Engineer: The target is a putative bacterial restriction endonuclease domain-containing protein: MDKFKEAVEPYACKPLKPLPEGRISFEGFLAWCDEDTWAEWVDGEVVLLTPAALKHQRIARFLLFLLGAYAGKFECGEVLPAPFLVRLPQTLRRGREPDILYVGNEKLPLLKETYLDGAPDLIVEITSPESLTRDREEKYVEYEAAGVREYWLIDPDRQQAEFYRLGSNGRYHLHTADDQGDYHAAVLPGFRLQVNWLWREPLPPGIACLAEMGLI

The starting design is a 70-residue minibinder: RADFYYPNPAGMDEEELRKFLEAYADGDAEDYFARLERWREGYEGNPLLLDRWLEIYDRARRVYDEYRRR

Here is the predicted structure of the unmutated complex.
Amino acid sequence: MDKFKEAVEPYACKPLKPLPEGRISFEGFLAWCDEDTWAEWVDGEVVLLTPAALKHQRIARFLLFLLGAYAGKFECGEVLPAPFLVRLPQTLRRGREPDILYVGNEKLPLLKETYLDGAPDLIVEITSPESLTRDREEKYVEYEAAGVREYWLIDPDRQQAEFYRLGSNGRYHLHTADDQGDYHAAVLPGFRLQVNWLWREPLPPGIACLAEMGLI
Amino acid sequence: RADFYYPNPAGMDEEELRKFLEAYADGDAEDYFARLERWREGYEGNPLLLDRWLEIYDRARRVYDEYRRR
Repeated sequence: MDKFKEAVEPYACKPLKPLPEGRISFEGFLAWCDEDTWAEWVDGEVVLLTPAALKHQRIARFLLFLLGAYAGKFECGEVLPAPFLVRLPQTLRRGREPDILYVGNEKLPLLKETYLDGAPDLIVEITSPESLTRDREEKYVEYEAAGVREYWLIDPDRQQAEFYRLGSNGRYHLHTADDQGDYHAAVLPGFRLQVNWLWREPLPPGIACLAEMGLI
Repeated sequence: RADFYYPNPAGMDEEELRKFLEAYADGDAEDYFARLERWREGYEGNPLLLDRWLEIYDRARRVYDEYRRR
């Protein structure tokens, strides 16, 4: 089943080194990777990633700034952008590269030099047309099974944000913005995101947003 | 085919799921289940993911079958 290899090949990627022949371990995948590698590991196979488009980059930067400022202010954990691998619990056989991750202080020992060895507390994925239906649905199940406490799925093309929280039953439940348009993050108490900020062109200045959030 | 935005059907309650399958099923419900079967292939050999997939598939199939009987 080689469907994942068909998703390879934006012109801006550098396929300058051959993909590994056959299935490899996660450790083998790490050894194959270098600083310029944009890839995921799926059940022993390498899946190359497409570079993000400008709109995607701008939203990712905006969210990274707000989340990073929160984590810095409260000294509650770390926020990291892609590229940075997450090895989901080993029985899932998945090494993913979410657009943004957050781990709280209790999970800092899981941060290794080039990957996170376990489930983050928050994953943010910003969709593109190429990854939309199949990978997004599969990642929902994978992150749920991995125990990722909160999963944000941001769709700039449809201007939709889905916020999933892991319940005590091990299942995600959809949460939406309140009557004021604010989403209140469960894993970052007091972090409130005005969802309509994500759809503005240009995005609002991050400093002004921090002020509105009461973070400065 | 459903080009409209919808949340992940695995996260819908049964009433939402019923409405999703009804809208999708105006000619294409078996296409949704076929998509789920292709998804299963990516989970081959992974018991945790397969168990969750089966739960999703069986629930959707049951809700759809109950809807069709009405």

Where do they meet?

Analyst: The binder's second and third helices lie against the target's helical stretch from E137 to E144, flanked by L92, R94 and R171. Its N-terminal loop reaches toward the target's Y140, R158 and Q160. All structures and binding effects here are computed, not measured.

Engineer: Each variant edits the parent sequence, the best so far; swaps are in the binder, and the residues they touch are the target's. Take E to K at position 41, E to Q at 44 and R to L at 52. E41 has no steady partner, E44 grazes D43, and R52 packs on V141 and R171 and salt-bridges E144. Would these tighten or loosen the grip?

Analyst: Loosen it greatly, by prediction, with no reliable pose. Leucine cannot keep the E144 salt bridge, a plausible cause, though the other swaps may contribute.

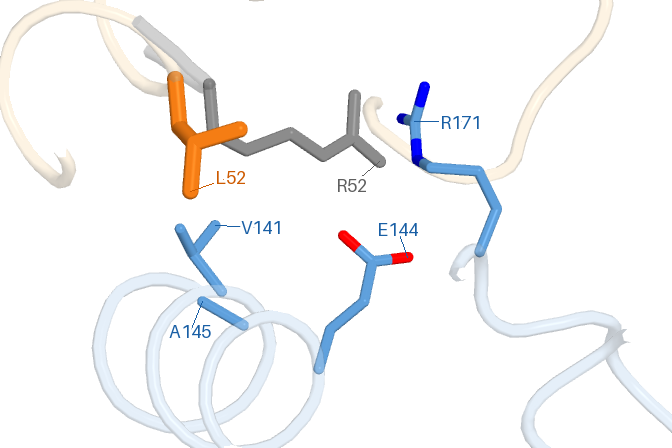
R to L at position 52 near V141, E144 and R171, with the old side chain gray, the new one orange and target residues blue. Only one of the repeated predictions is pictured each time, with dashes for its possible hydrogen bonds; the discussion ignores those that don't recur across predictions.

Engineer: Do A to N at position 10 and N to S at 46 raise, lower or preserve binding? A10 brushes Y140; N46 hydrogen-bonds to the T91 and L92 backbone.

Analyst: They raise predicted binding, making this the parent sequence. N10 packs on Y140, while S46 keeps the T91 bond and rests on L92. The binder's Y43 also gains R94 and E142, so closer seating may explain it.

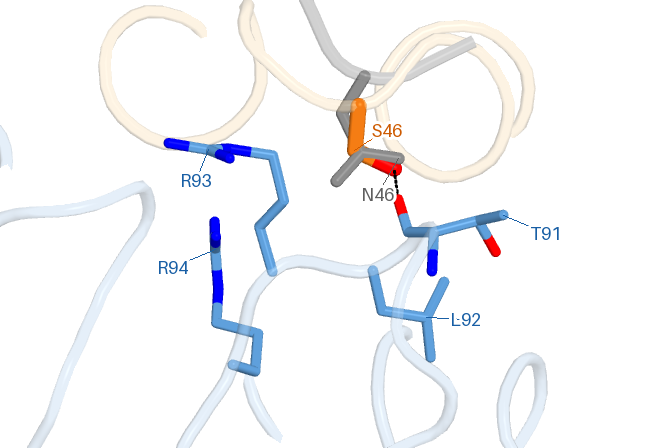
N to S at position 46, beside T91, L92 and R94.

Engineer: How is the bound state affected by Y to Q at position 5, G to Y at 45 and I to V at 56? Y5 touches R158, Q160 and E162, G45's backbone bonds to D43, and I56 skims V141.

Analyst: It is predicted to be about unaltered, so the parent sequence stays. Q5 bonds to R158 through its backbone, V56 still skims V141, and Y45 reaches L92, R93 and R94. The binder's G42 and Y43 lose R94, so gains and losses may cancel.

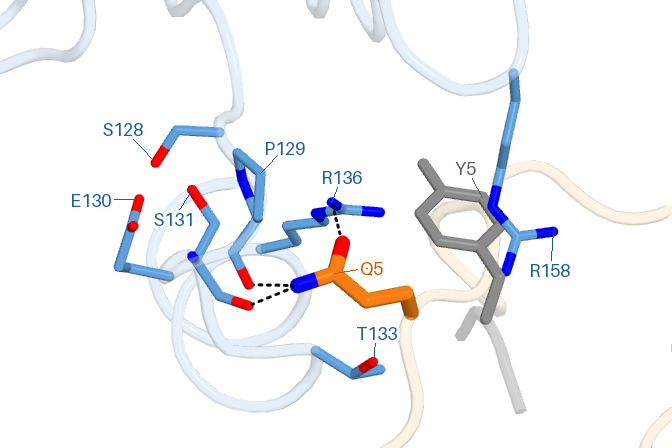
Y to Q at position 5 near R136 and R158, with the old binder laid onto the new pose.

Engineer: Would S to D at position 46 and E to R at 55 tighten or loosen the grip? S46 touches T91 and L92; E55 salt-bridges R171.

Analyst: The predicted grip is far looser, and no trustworthy pose emerges. R55 would face a like charge, and aspartate may suit the T91 backbone poorly. Either could be responsible.

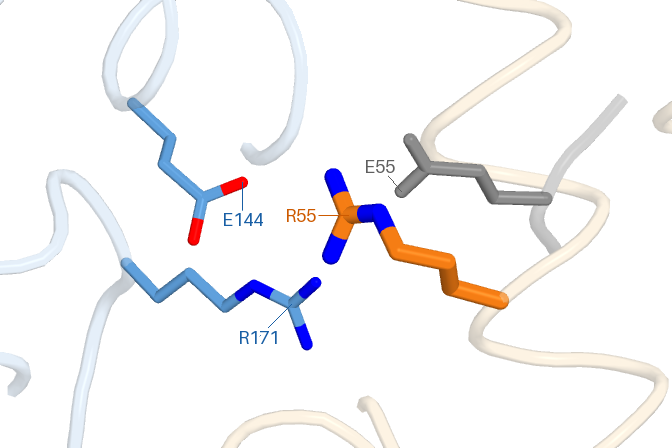
E to R at position 55, near E144 and R171.

Engineer: What happens to binding with N to V at position 8 and R to M at 35? N8 lies against Y140; R35 pairs with E137.

Analyst: Predicted binding drops steeply, leaving the placement uncertain. Both swaps remove polar groups, and methionine cannot answer E137's charge, which may matter.

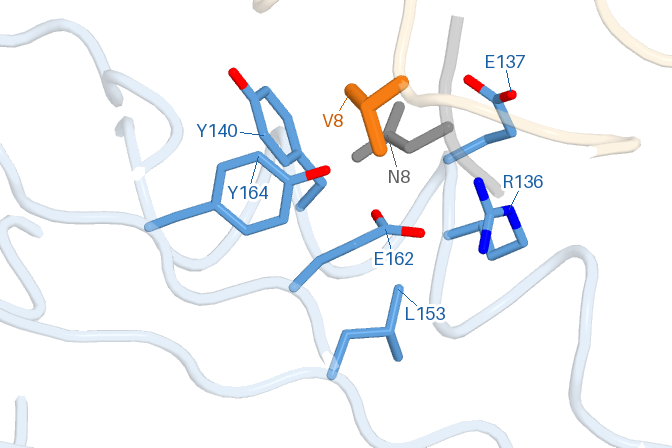
N to V at position 8, near R136, Y140 and Y164.

Engineer: Consider G to Q at position 11, W to L at 39 and Y to F at 43. G11 grazes Y140 and Y164, and W39 covers E137, E138 and V141. Y43 packs on R94, V141 and E142 and bonds to E138's backbone. How does the bound state respond?

Analyst: It is stabilised in the prediction, and all three swaps carry forward. Q11 hydrogen-bonds to Y140 and the Y172 and L174 backbone, and packs on Y164, H173 and L174. L39 keeps E137 and E138; F43 lies on E138, V141 and E142. Glutamine's reach is an appealing explanation, but its effect is not isolated.

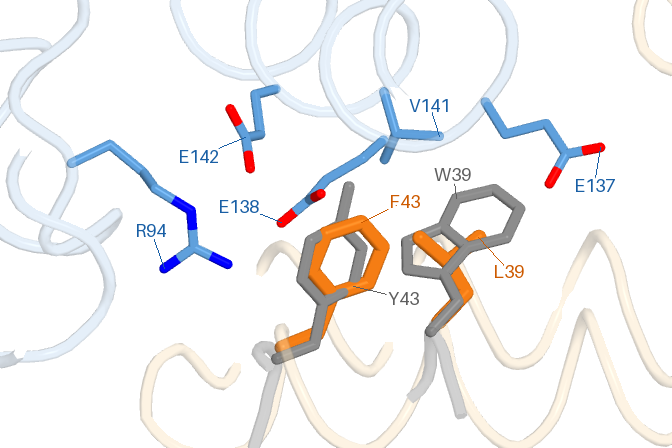
Y to F at position 43 and W to L at 39, against E137, E138, V141 and E142.

Engineer: Do D to R at position 3 and Y to H at 5 tighten or loosen the grip? D3 has no regular contact; Y5 now leans on R158.

Analyst: They are expected to loosen it sharply. R3's backbone bonds to Q160, and H5 packs on R136 and R158, bonding to the latter. These contacts don't explain the loss, though added positive charge near target arginines might.

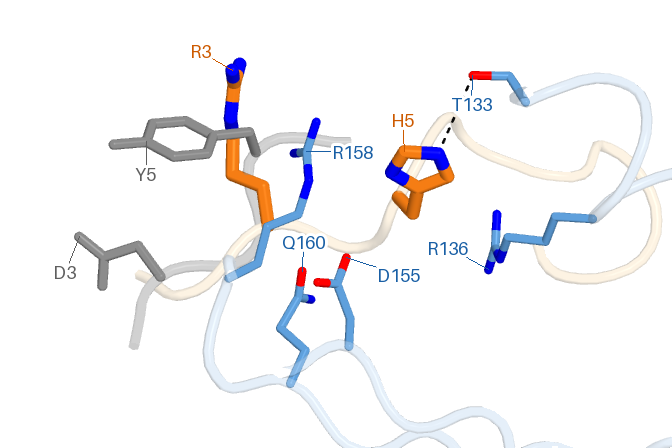
Y to H at position 5 and D to R at 3 near R136, R158 and Q160, with the old binder laid onto the new pose.

Engineer: Do Y to D at position 5 and G to S at 42 raise, lower or preserve binding? Y5 rests on R158; G42's backbone bonds to R94.

Analyst: They raise modelled binding, giving a new parent sequence. D5's backbone bonds to Q160. S42 keeps the backbone bond and adds hydroxyl bonds to R94 and E138. That bridging may help, as may negative charge at 5 near the target's arginines.

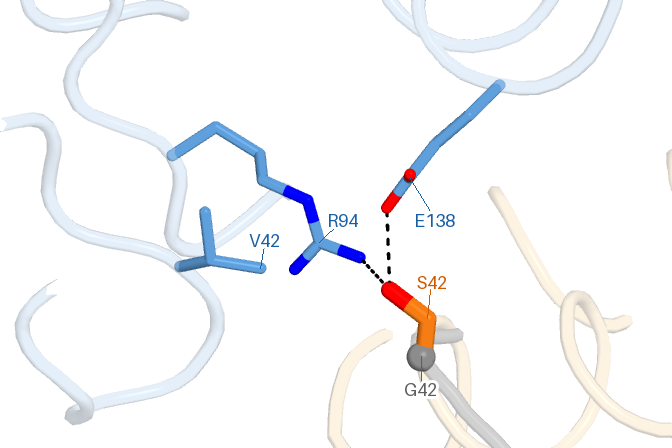
G to S at position 42, near V42, R94 and E138 of the target.

Engineer: What is the impact on the bound state of P to M at position 7 and Y to E at 67? P7 only brushes R136; Y67 has no lasting contact.

Analyst: Essentially none is predicted, and neither swap is kept. Nearby backbone bonds rearrange, but M7 still just brushes R136 and E67 stays free, suggesting both positions are peripheral.

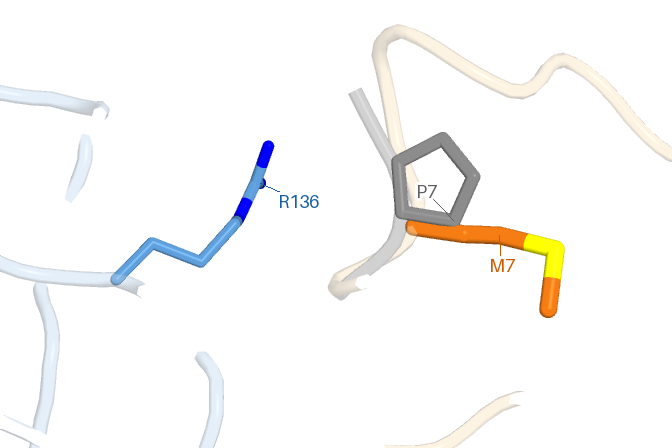
P to M at position 7, beside R136.

Engineer: Would D to L at position 5 and N to Y at 8 tighten or loosen the grip? D5's backbone holds Q160; N8 now packs on R136 and hydrogen-bonds to Y164.

Analyst: Loosen it, the prediction says. L5 merely grazes R136 and E137. Y8 packs on R136 and Y140 and bonds to E137's backbone. The Q160 and Y164 bonds go, as does the binder's Y6 bond to R136, perhaps unseating the loop.

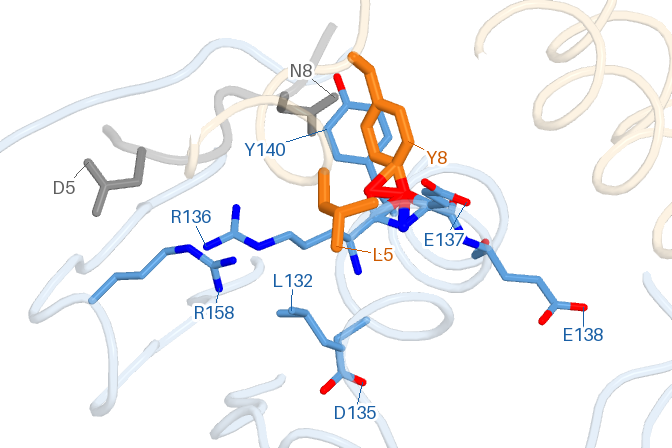
N to Y at position 8 and D to L at 5, near R136, E137 and Y140.

Engineer: How does binding change with N to L at position 8 and L to F at 48? N8 touches R136 and Y164; L48 sits on L92 and A145.

Analyst: Computed binding falls heavily, and the pose shifts. L8 moves to E137, F48 moves to T91, and the binder's Q11 loses its Y140 bond and Y164 packing. Leucine cannot replace asparagine's hydrogen bond, and phenylalanine may be too bulky.

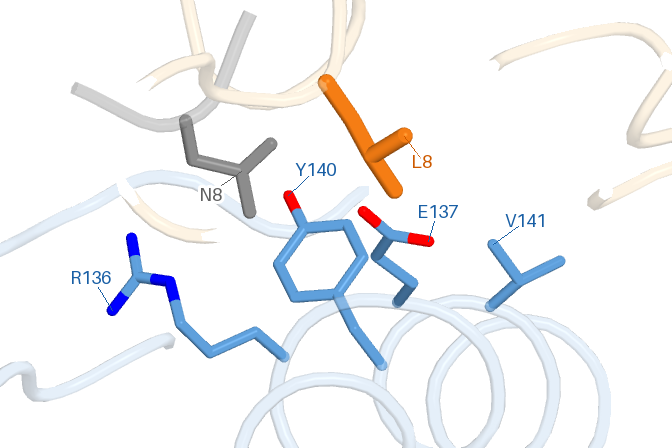
N to L at position 8 near R136, E137 and Y140, with the old binder laid onto the new pose.

Engineer: Take Y to F at positions 6 and 32, with F to L at 43. Y6 packs on L132 and R158, its backbone bonding to R136. Y32 skims E137, and F43 covers E138, V141 and E142. How does the bound state fare?

Analyst: It is predicted to be strongly destabilised, with no dependable pose. Leucine may cover the target helix less well than a ring, but the lost hydroxyls could also matter.

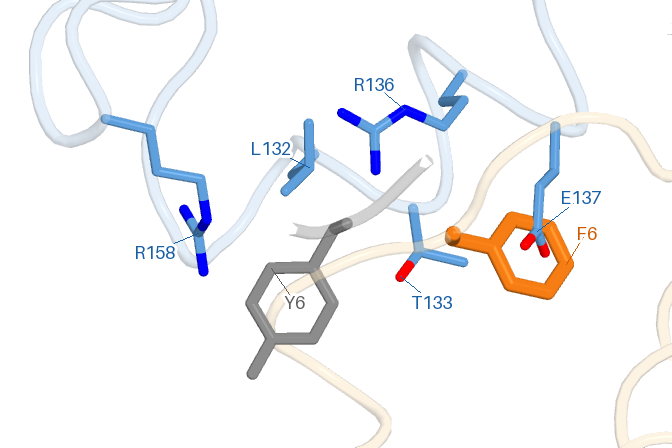
Y to F at position 6 near L132, R136 and R158, with the variant laid onto the parent sequence's pose.

Engineer: Would L to Y at position 49 and E to I at 55 tighten or loosen the grip? L49 nestles against L92, V141 and E142; E55 pairs with R171.

Analyst: Loosen it severely in the model, which finds no convincing placement. Tyrosine may crowd that patch, and isoleucine forfeits the salt bridge.

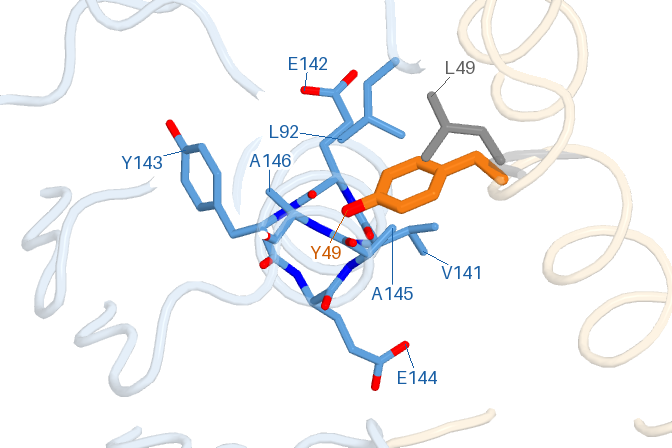
L to Y at position 49 near L92, V141 and E142, with the variant laid onto the parent sequence's pose.

Engineer: Do L to A at position 39 and L to I at 49 raise, lower or preserve binding? L39 rests on E138; L49 on L92, V141 and E142.

Analyst: They lower predicted binding greatly, and the pose is unresolved. Alanine has little reach, and isoleucine branches nearer the backbone than leucine, so either may spoil the fit.

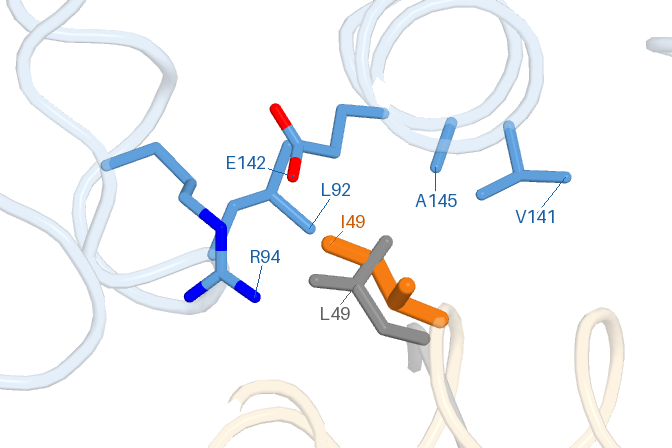
L to I at position 49, near L92, V141 and E142.

Engineer: What becomes of the bound state with F to W at position 4, Y to H at 6 and R to Q at 35? F4 packs on Q160, E162 and L174, Y6 touches L132, R136 and R158, and R35 salt-bridges E137.

Analyst: It is destabilised, by prediction. W4 relocates to R136, E137 and R158, H6 keeps only the backbone bond to R136, and Q35 just grazes T133. The binder's N8 also loses Y164. A rearranged loop and the missing salt bridge are both plausible causes.

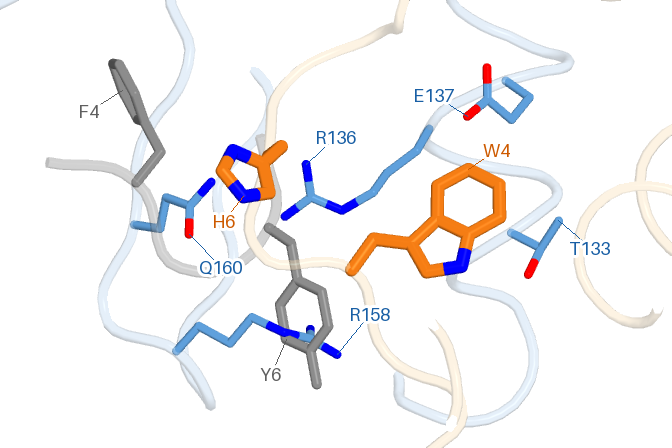
F to W at position 4 and Y to H at 6 near R136, E137 and R158, with the old binder laid onto the new pose.

Engineer: Which design comes out best?

Analyst: The one carrying D5, N10, Q11, L39, S42, F43 and S46. Its modelled interface is confident, and its predicted binding far exceeds the start's: RADFDYPNPNQMDEEELRKFLEAYADGDAEDYFARLERLRESFEGSPLLLDRWLEIYDRARRVYDEYRRR

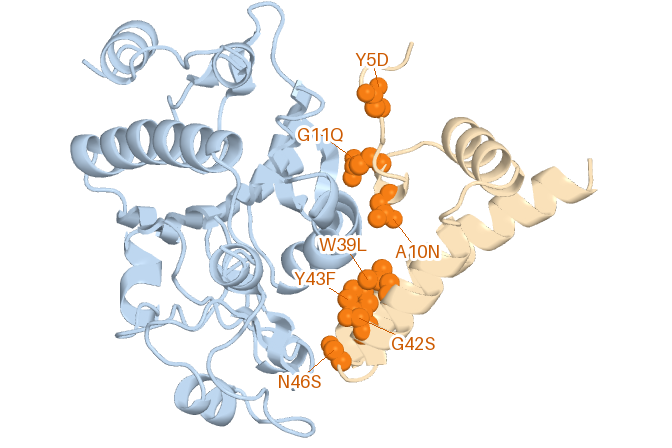
The whole final complex, target pale blue and binder pale orange, with side chains that differ from the start as orange spheres.

Engineer: What does this target want from a binder?

Analyst: Swaps come in groups, so individual preferences are inferences. The predictions favor a hydrophobic centre, with the binder's L39, F43, L48 and L49 covering the target's L92 and the helix from E138 to A145. Around it they favor complementary charges: binder R35, R52 and E55 facing target E137, E144 and R171. Serines at 42 and 46 supply compact hydrogen bonding. In the N-terminal loop, they favor aromatic F4 and Y6, aspartate at 5, and amides at 8, 10 and 11 near the target's Y140 and Y164. They argue against breaking the salt bridges, putting hydrophobic or aromatic residues at 8, adding positive charge near the target's arginines, and reshaping the central leucines or F43.